Phosphopantetheine adenylyltransferase from Methanosarcina presents a chemically mixed site, in which tyrosines, prolines and aliphatic side chains lie among glutamates, lysines and an arginine. A binder must cover the nonpolar surface while leaving the polar groups either paired or in contact with water. The design examined here was a 92-residue minibinder. Every structure and binding outcome described was computed rather than measured.

Target sequence: MPKVAVGGTFQYFHDGHAKLIEKAFEIAEDGKVHIGLTSDEMLSKSHSVDNYEKRRNWLLQYIKEMGIPDDRYEITKLNDPYGPALEEDFDYIIVSPETYPVALKMNRIREEKGKKLLEIVYVEYVMAEDGIPISSTRIAKGEIDRHGRLKKNIKHCNTKN

Starting binder: MEEIPIYPTAQDGNRHFFAFDLDGDPILAEVVVRTDDDGRPIDLEVRFYRIYLGRPSRPEEVDGFRATYDASDVDDAYDAVERALREYRRRR

This is the structural model for those sequences.
């Protein structure tokens, strides 16, 4: 059975995350998806991010809402950007434009070690209504909702003479 | 020569990544910026990878094409990709 890896922070789970997860299950067919969830130590400070357990619980909730049985996936805490996919015999890694460089670097390391290279499945951004990618940062700032719909974020600029 | 929109996608240290569509083929550009001890760019090397959307693939450099620019000749990584794309299209 195919061994499929996908990783992320999955803060403010949005349509971009959904597309990534859906592709992972498609590639795995009837097999198992290995989801790497970033630890708190790896997180950016650009906006408020919930702790690992909260993000894990939300991720589980969304996967269940997608109708995915519990035996079709496992969630592993990542303490580094590569996780188990660096050392184990994974077949596929599912990436976004932002994580594609991690997969390239991982394959360079695997090649140096004489390991089988990962087949990379690239999933493009999901665009918000304004043509800019959906991101957790934009949701945190109140610019868009999880589906990329623009929110009323009216900035009244008072131009001074 | 028609302009092709080039979209920044990611940065990993001194590597900058861009995406564009070349005649229906999705391409990922990687720019490696080499710097001196003061963090100033010395040169930028551009490579193109063919991307297969939504299906398994491994990185495959496009025709072995590589272009290197002195940092004084380009404004930034984006400019380097634009020049490399024009050079690639012209030499085919």
């Amino acid at each position: 059975m195919p061994k499929v890896a996908v990783g992320g922070t999955f803060q403010y789970f949005h349509d971009g995350h959904a597309k990534l997860i859906e592709k992972a299950f498609e590639i795995a067919e009837d097999g198992k998806v290995h989801i790497g969830l970033t630890s708190d130590e790896m997180l950016s400070k650009s906006h408020s991010v919930d702790n690992y357990e909260k993000r894990r619980n939300w991720l589980l909730q969304y996967i269940k809402e997608m109708g995915i049985p519990d035996d079709r996936y496992e969630i592993t805490k990542l303490n580094d950007p590569y996780g188990p996919a660096l050392e184990e015999d994974f077949d596929y890694i599912i990436v976004s434009p932002e994580t594609y460089p991690v997969a390239l670097k991982m394959n360079r390391i695997r090649e140096e070690k004489g390991k089988k290279l990962l087949e990379i499945v690239y999933v493009e951004y999901v665009m918000a209504e304004d043509g800019i990618p959906i991101s957790s940062t934009r949701i945190a700032k109140g610019e868009i909702d999880r589906h990329g719909r623009l929110k009323k974020n009216i900035k009244h600029c008072n131009t001074k003479n | 020569m028609e302009e092709i929109p080039i979209y920044p996608t990611a940065q990993d240290g001194n590597r900058h990544f861009f995406a564009f569509d070349l005649d229906g083929d999705p391409i990922l550009a990687e720019v490696v910026v080499r710097t001196d001890d003061d963090g100033r760019p010395i040169d930028l090397e551009v490579r193109f990878y063919r991307i297969y959307l939504g299906r398994p693939s491994r990185p495959e450099e496009v025709d072995g094409f590589r272009a290197t620019y002195d940092a004084s000749d380009v404004d930034d990584a984006y400019d380097a990709v634009e020049r490399a794309l024009r050079e690639y299209r012209r030499r085919r």

In the starting model, the binder's strands lay against target P97, Y100, P101, L104 and Y122, while its loop from L53 to P59 ran along target residues 117 to 124. Each candidate was made from, and compared with, the parent, meaning the best design up to that point.

## Candidate 1

The predicted interaction with the target suffered in the A10->Q + N14->D + P59->Q variant. In the parent, binder A10 touched target P101, binder P59 rested on target L104 and I120, and binder N14 had no steady partner. The variant could not be placed reliably. Glutamine may have been too long or polar for the nonpolar contacts, but the three effects could not be separated.

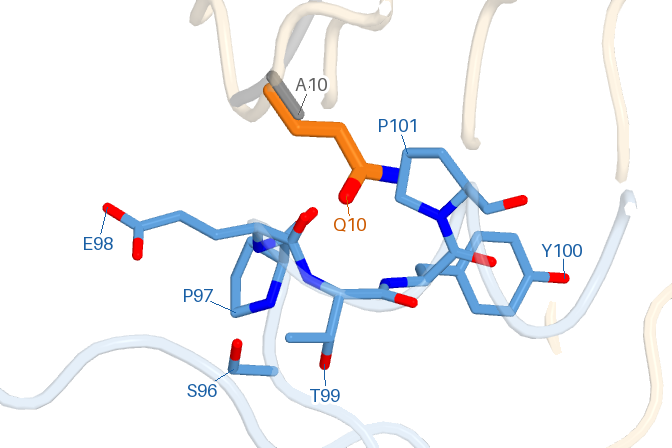
A10->Q overlaid on the parent's pose near target S96 through P101, with the old side chain gray, the new one orange and the target's residues blue. The close-ups each come from a single predicted structure, whose polar contacts are dashed; a bond that most other predictions lack is treated as absent in the text.

## Candidate 2

Modelled binding moved downward after R15->A + F17->E + P56->Y, and no dependable pose emerged. Removing binder R15 might have eased repulsion from target R108. However, binder E17 put a charge where phenylalanine had covered target P101 and L104, and binder Y56 added bulk where proline had nestled among target I27, Y92, E119 and V121. Either could have outweighed any relief.

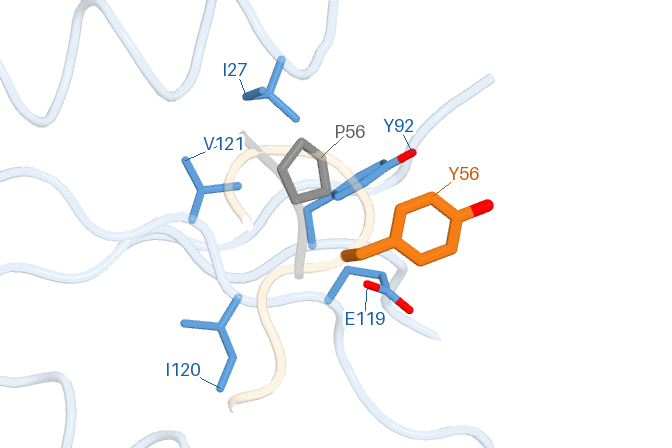
P56->Y overlaid on the parent's pose, with target I27, Y92 and E119 through V121.

## Candidate 3

With L28->I, predicted binding improved. Leucine had contacted target Y100, whereas isoleucine reached both Y100 and Y122. The two side chains are isomers, so the gain probably came from shape: branching at the beta carbon redistributes the nonpolar bulk and also suits a strand. This candidate became the parent.

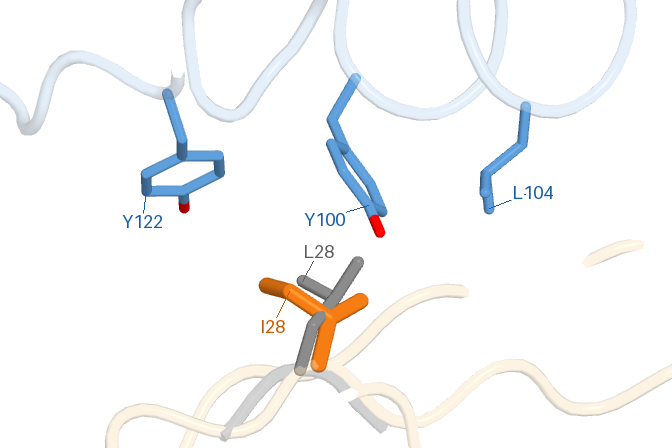
L28->I beside target Y100, L104 and Y122.

## Candidate 4

A10->G + E30->V + P59->I was computed to be strongly unfavorable. The substitutions removed a methyl group lying against target E98 and P101, removed the carboxylate paired with target R108, and replaced the proline on target L104 and I120. The resulting pose was uncertain, and this candidate alone could not apportion the loss.

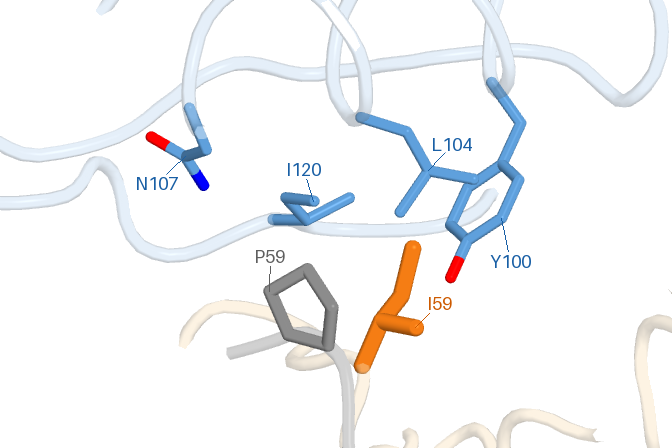
P59->I overlaid on the parent's pose, with target Y100, L104, N107 and I120.

## Candidate 5

A10->K was predicted to reduce affinity greatly relative to the parent. Alanine had fitted against target E98 and P101, and the lysine variant found no convincing placement. Although a nearby glutamate might seem to invite a positive charge, there was probably too little room for so long a side chain.

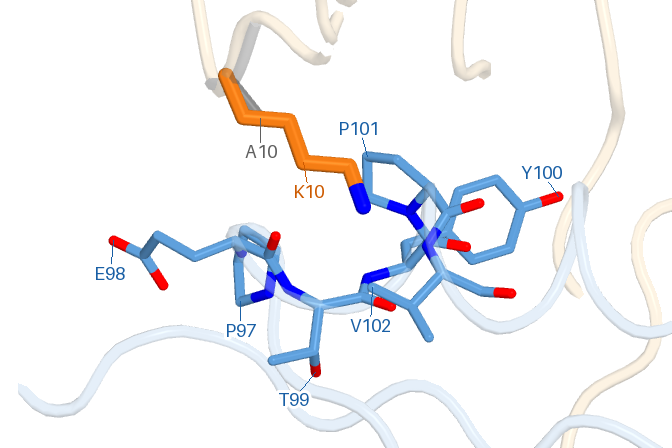
A10->K overlaid on the parent's pose, with target P97 through V102.

## Candidate 6

With R58->P, the binder was expected to bind less tightly. Arginine had lain along target L117 and E119 and formed a salt bridge with the latter, which proline only grazed. Binder G54 also lost its backbone hydrogen bonds to target K23 and Y122, suggesting that proline had distorted the loop. Elsewhere, binder F17 left target L104 and binder D21 approached the like charge of target E124. A new contact between binder P26 and target Y122 did not compensate.

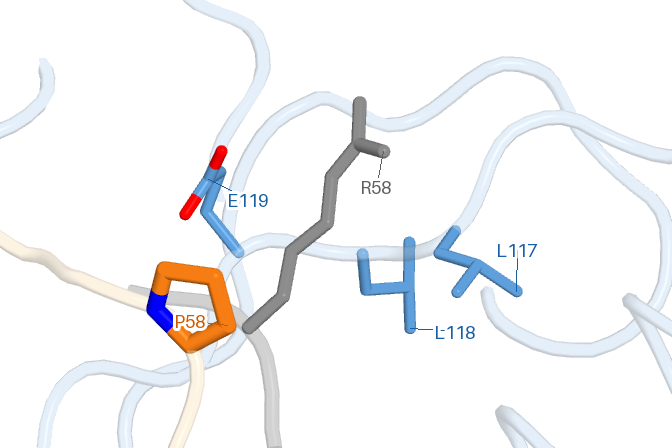
R58->P beside target L117, L118 and E119.

## Candidate 7

The modelled interaction between the target and the L53->W + S57->F + R58->Y variant suffered severely. In the parent, binder L53 covered target Y122 and E124, the backbone of binder S57 hydrogen-bonded to target E119 and I120, and binder R58 supplied its salt bridge. No trustworthy pose remained. Three aromatic rings may have crowded the loop, and tyrosine could not replace the charge.

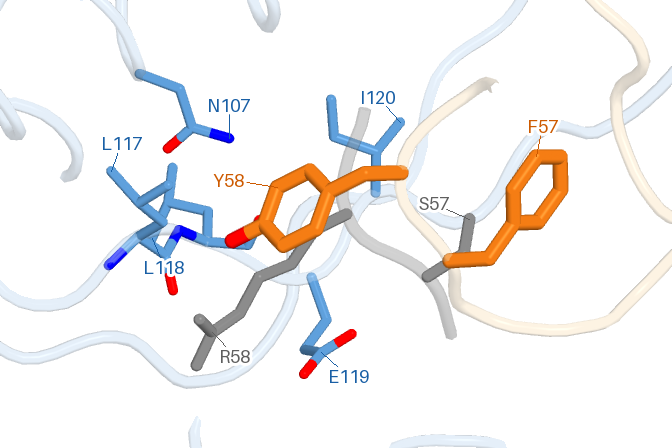
R58->Y and S57->F with target N107 and L117 through I120.

## Candidate 8

After P59->I, computed binding moved sharply downward. Proline had contacted target L104 and I120, and although isoleucine is also nonpolar, the variant had no well-defined position on the target. The compact ring or its backbone restraint therefore seemed important. This substitution alone could have accounted for the loss in candidate 4.

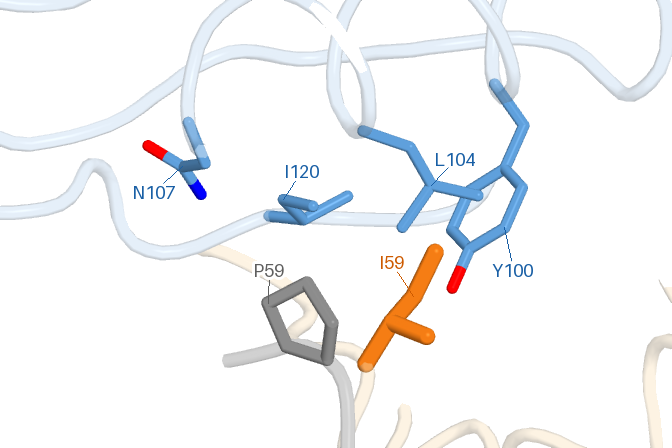
P59->I superimposed on the parent's pose, near target Y100, L104, N107 and I120.

## Candidate 9

In the case of R55->Y, predicted binding suffered greatly. Arginine had only brushed target I120 and V121, yet the variant could not be positioned with confidence. The contacts did not explain a loss of this size.

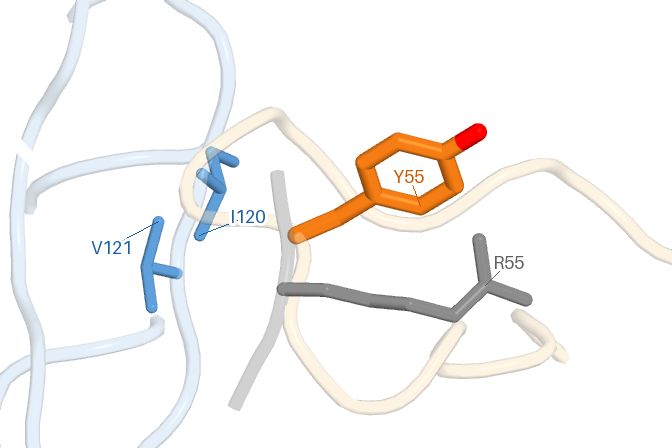
R55->Y overlaid on the parent's pose, with target I120 and V121.

## Candidate 10

D25->N + V32->I + D75->E was favorable in the model. None of these binder positions made steady contact with the target before or after, so any effect was presumably indirect and could not be assigned to one substitution. All three were carried forward in the new parent.

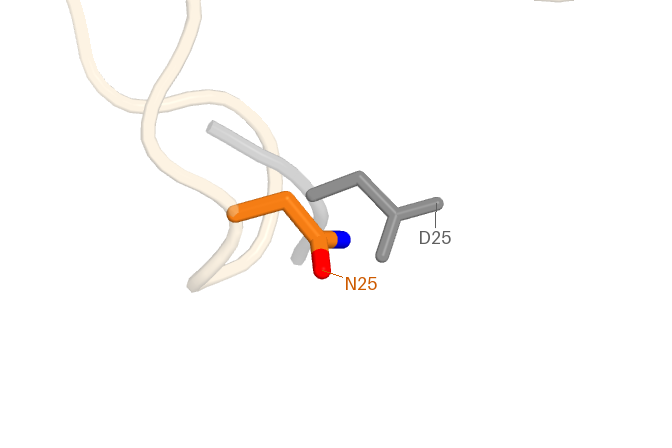
D25->N, with no target residue near enough to be drawn.

## Candidate 11

P26->F was predicted to enhance affinity greatly. Proline had lacked a steady partner, whereas phenylalanine lay against target Y122, probably extending the nonpolar cover provided by binder I28 and L53.

The surrounding interface also adjusted. Binder D12 reached target P101, binder F17 reached target Y100, and binder S57 gained a backbone hydrogen bond to target E119. Meanwhile, binder A10, I51 and P59 lost contact with target E98, Y100 and L104, respectively. This candidate became the parent.

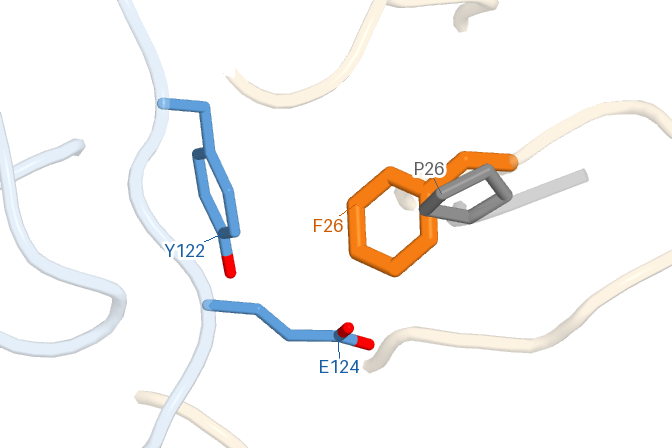
P26->F beside target Y122 and E124.

## Candidate 12

With P56->F, the binder was expected to bind far less tightly. Proline had sat among target I27, Y92, E119 and V121, and its replacement left no reliable pose. As with tyrosine in candidate 2, a large ring may have overfilled this space or cost the loop its shape.

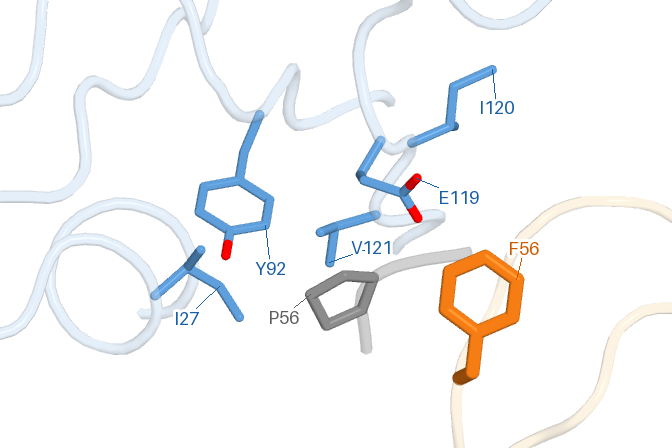
P56->F overlaid on the parent's pose, with target I27, Y92 and E119 through V121.

## Candidate 13

The computed interaction with the target suffered heavily in the F17->M variant. Methionine still touched target Y100, P101 and L104, and binder I51 regained target Y100. However, target E119 lost its contact with binder P56 and its hydrogen bond to binder S57. A flexible chain apparently reached the same partners without seating the binder as a flat, rigid ring had.

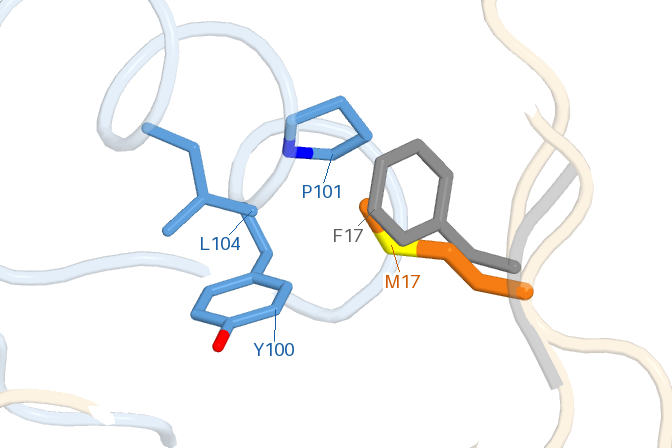
F17->M beside target Y100, P101 and L104.

## Candidate 14

Predicted binding moved downward after F26->W. Tryptophan stayed against target Y122 and added a hydrogen bond to it, while binder Y7 reached target Y125, M127 and P133. In exchange, binder D12 left target P101, and the P56 contact and S57 hydrogen bond from the binder to target E119 disappeared. The larger ring may have shifted the binder, gaining contacts worth less than those lost.

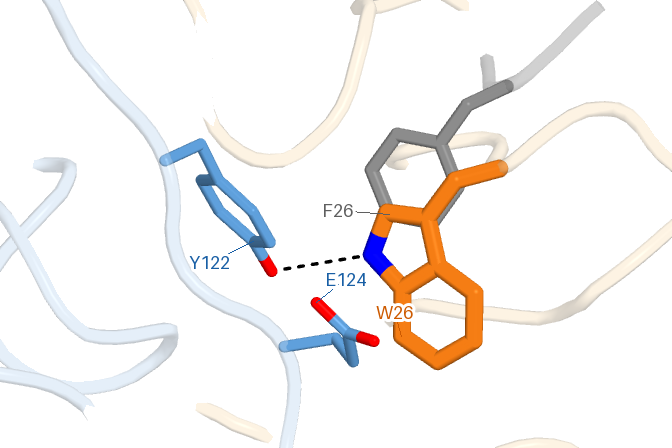
F26->W beside target Y122 and E124.

## Candidate 15

The reversion I28->L was predicted to reduce affinity greatly. Leucine now touched both target Y100 and Y122, as isoleucine did, but binder P56 and S57 again lost the same interactions with target E119. Together with candidate 3, this suggested that isoleucine's shape mattered more than simply reaching both tyrosines.

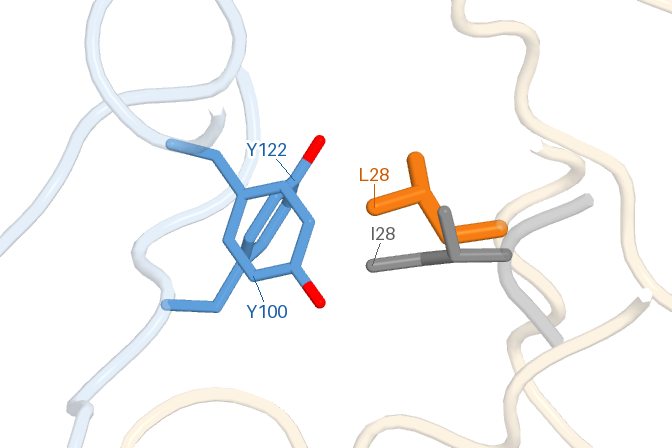
I28->L beside target Y100 and Y122.

## Candidate 16

A10->S had essentially no effect on modelled binding. Alanine's contact with target P101 gave way to a hydrogen bond from serine to the backbone of target P97, apparently an even trade. The contrast with lysine supported a size limit at this position. The parent was retained.

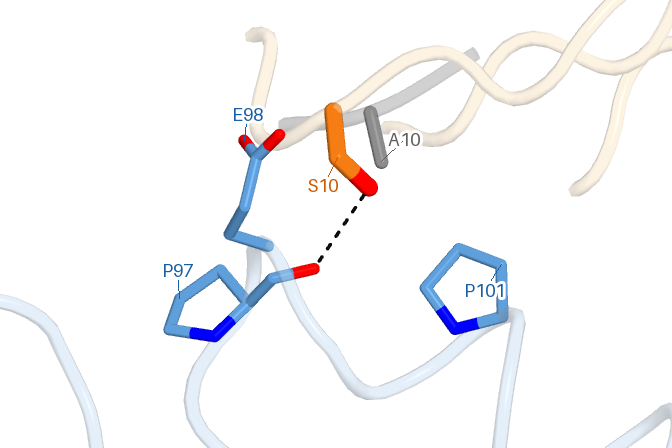
A10->S beside target P97, E98 and P101.

## Candidate 17

With F17->L, the binder was expected to bind much less tightly. Leucine kept target Y100 and P101 but fell short of L104. Binder I51 regained target Y100, while binder P56 lost target E119. As with methionine, nonpolar character seemed insufficient without the breadth of the aromatic ring.

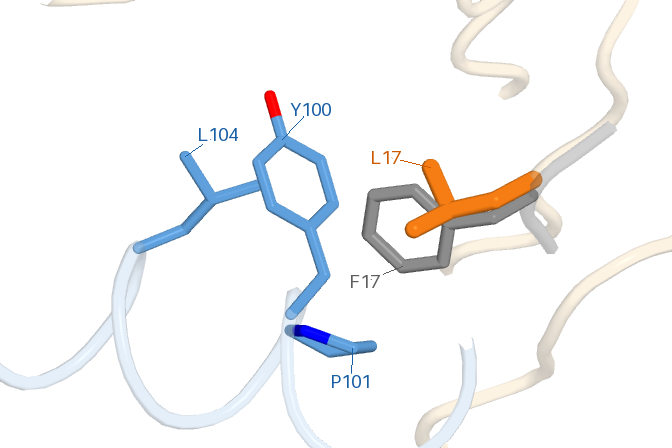
F17->L beside target Y100, P101 and L104.

## The resulting design

The best design overall was candidate 11, which carried D25->N + P26->F + L28->I + V32->I + D75->E. It was predicted to bind far better than the starting binder, and its interface was modelled with confidence.

Final binder: MEEIPIYPTAQDGNRHFFAFDLDGNFIIAEVIVRTDDDGRPIDLEVRFYRIYLGRPSRPEEVDGFRATYDASDVEDAYDAVERALREYRRRR

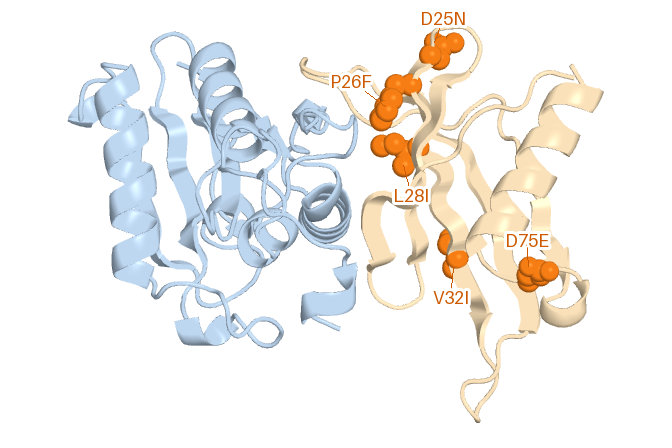
The whole final complex, with the target pale blue, the binder pale orange and the side chains that differ from the start as orange spheres.

## What this target wants from a binder

The predictions favored closely fitted nonpolar cover over target Y100, P101, L104 and Y122. On the binder's strands, this meant phenylalanine at 17 rather than methionine or leucine, phenylalanine at 26 rather than proline or tryptophan, and isoleucine at 28 rather than leucine. Binder position 10 suited a small residue, alanine or serine. Nearby, binder D12 formed a salt bridge with target K105 in the final model, although its contribution was not tested.

The predictions also favored preserving the binder's loop, in which G54 and S57 paired with the backbone of target Y122 and I120. That loop fared best with prolines at 56 and 59, arginine at 58 opposite target E119, and, for unclear reasons, arginine rather than tyrosine at 55. The changes to avoid, according to the models, were aromatic bulk in this loop, proline at 58, and a long charged side chain at 10.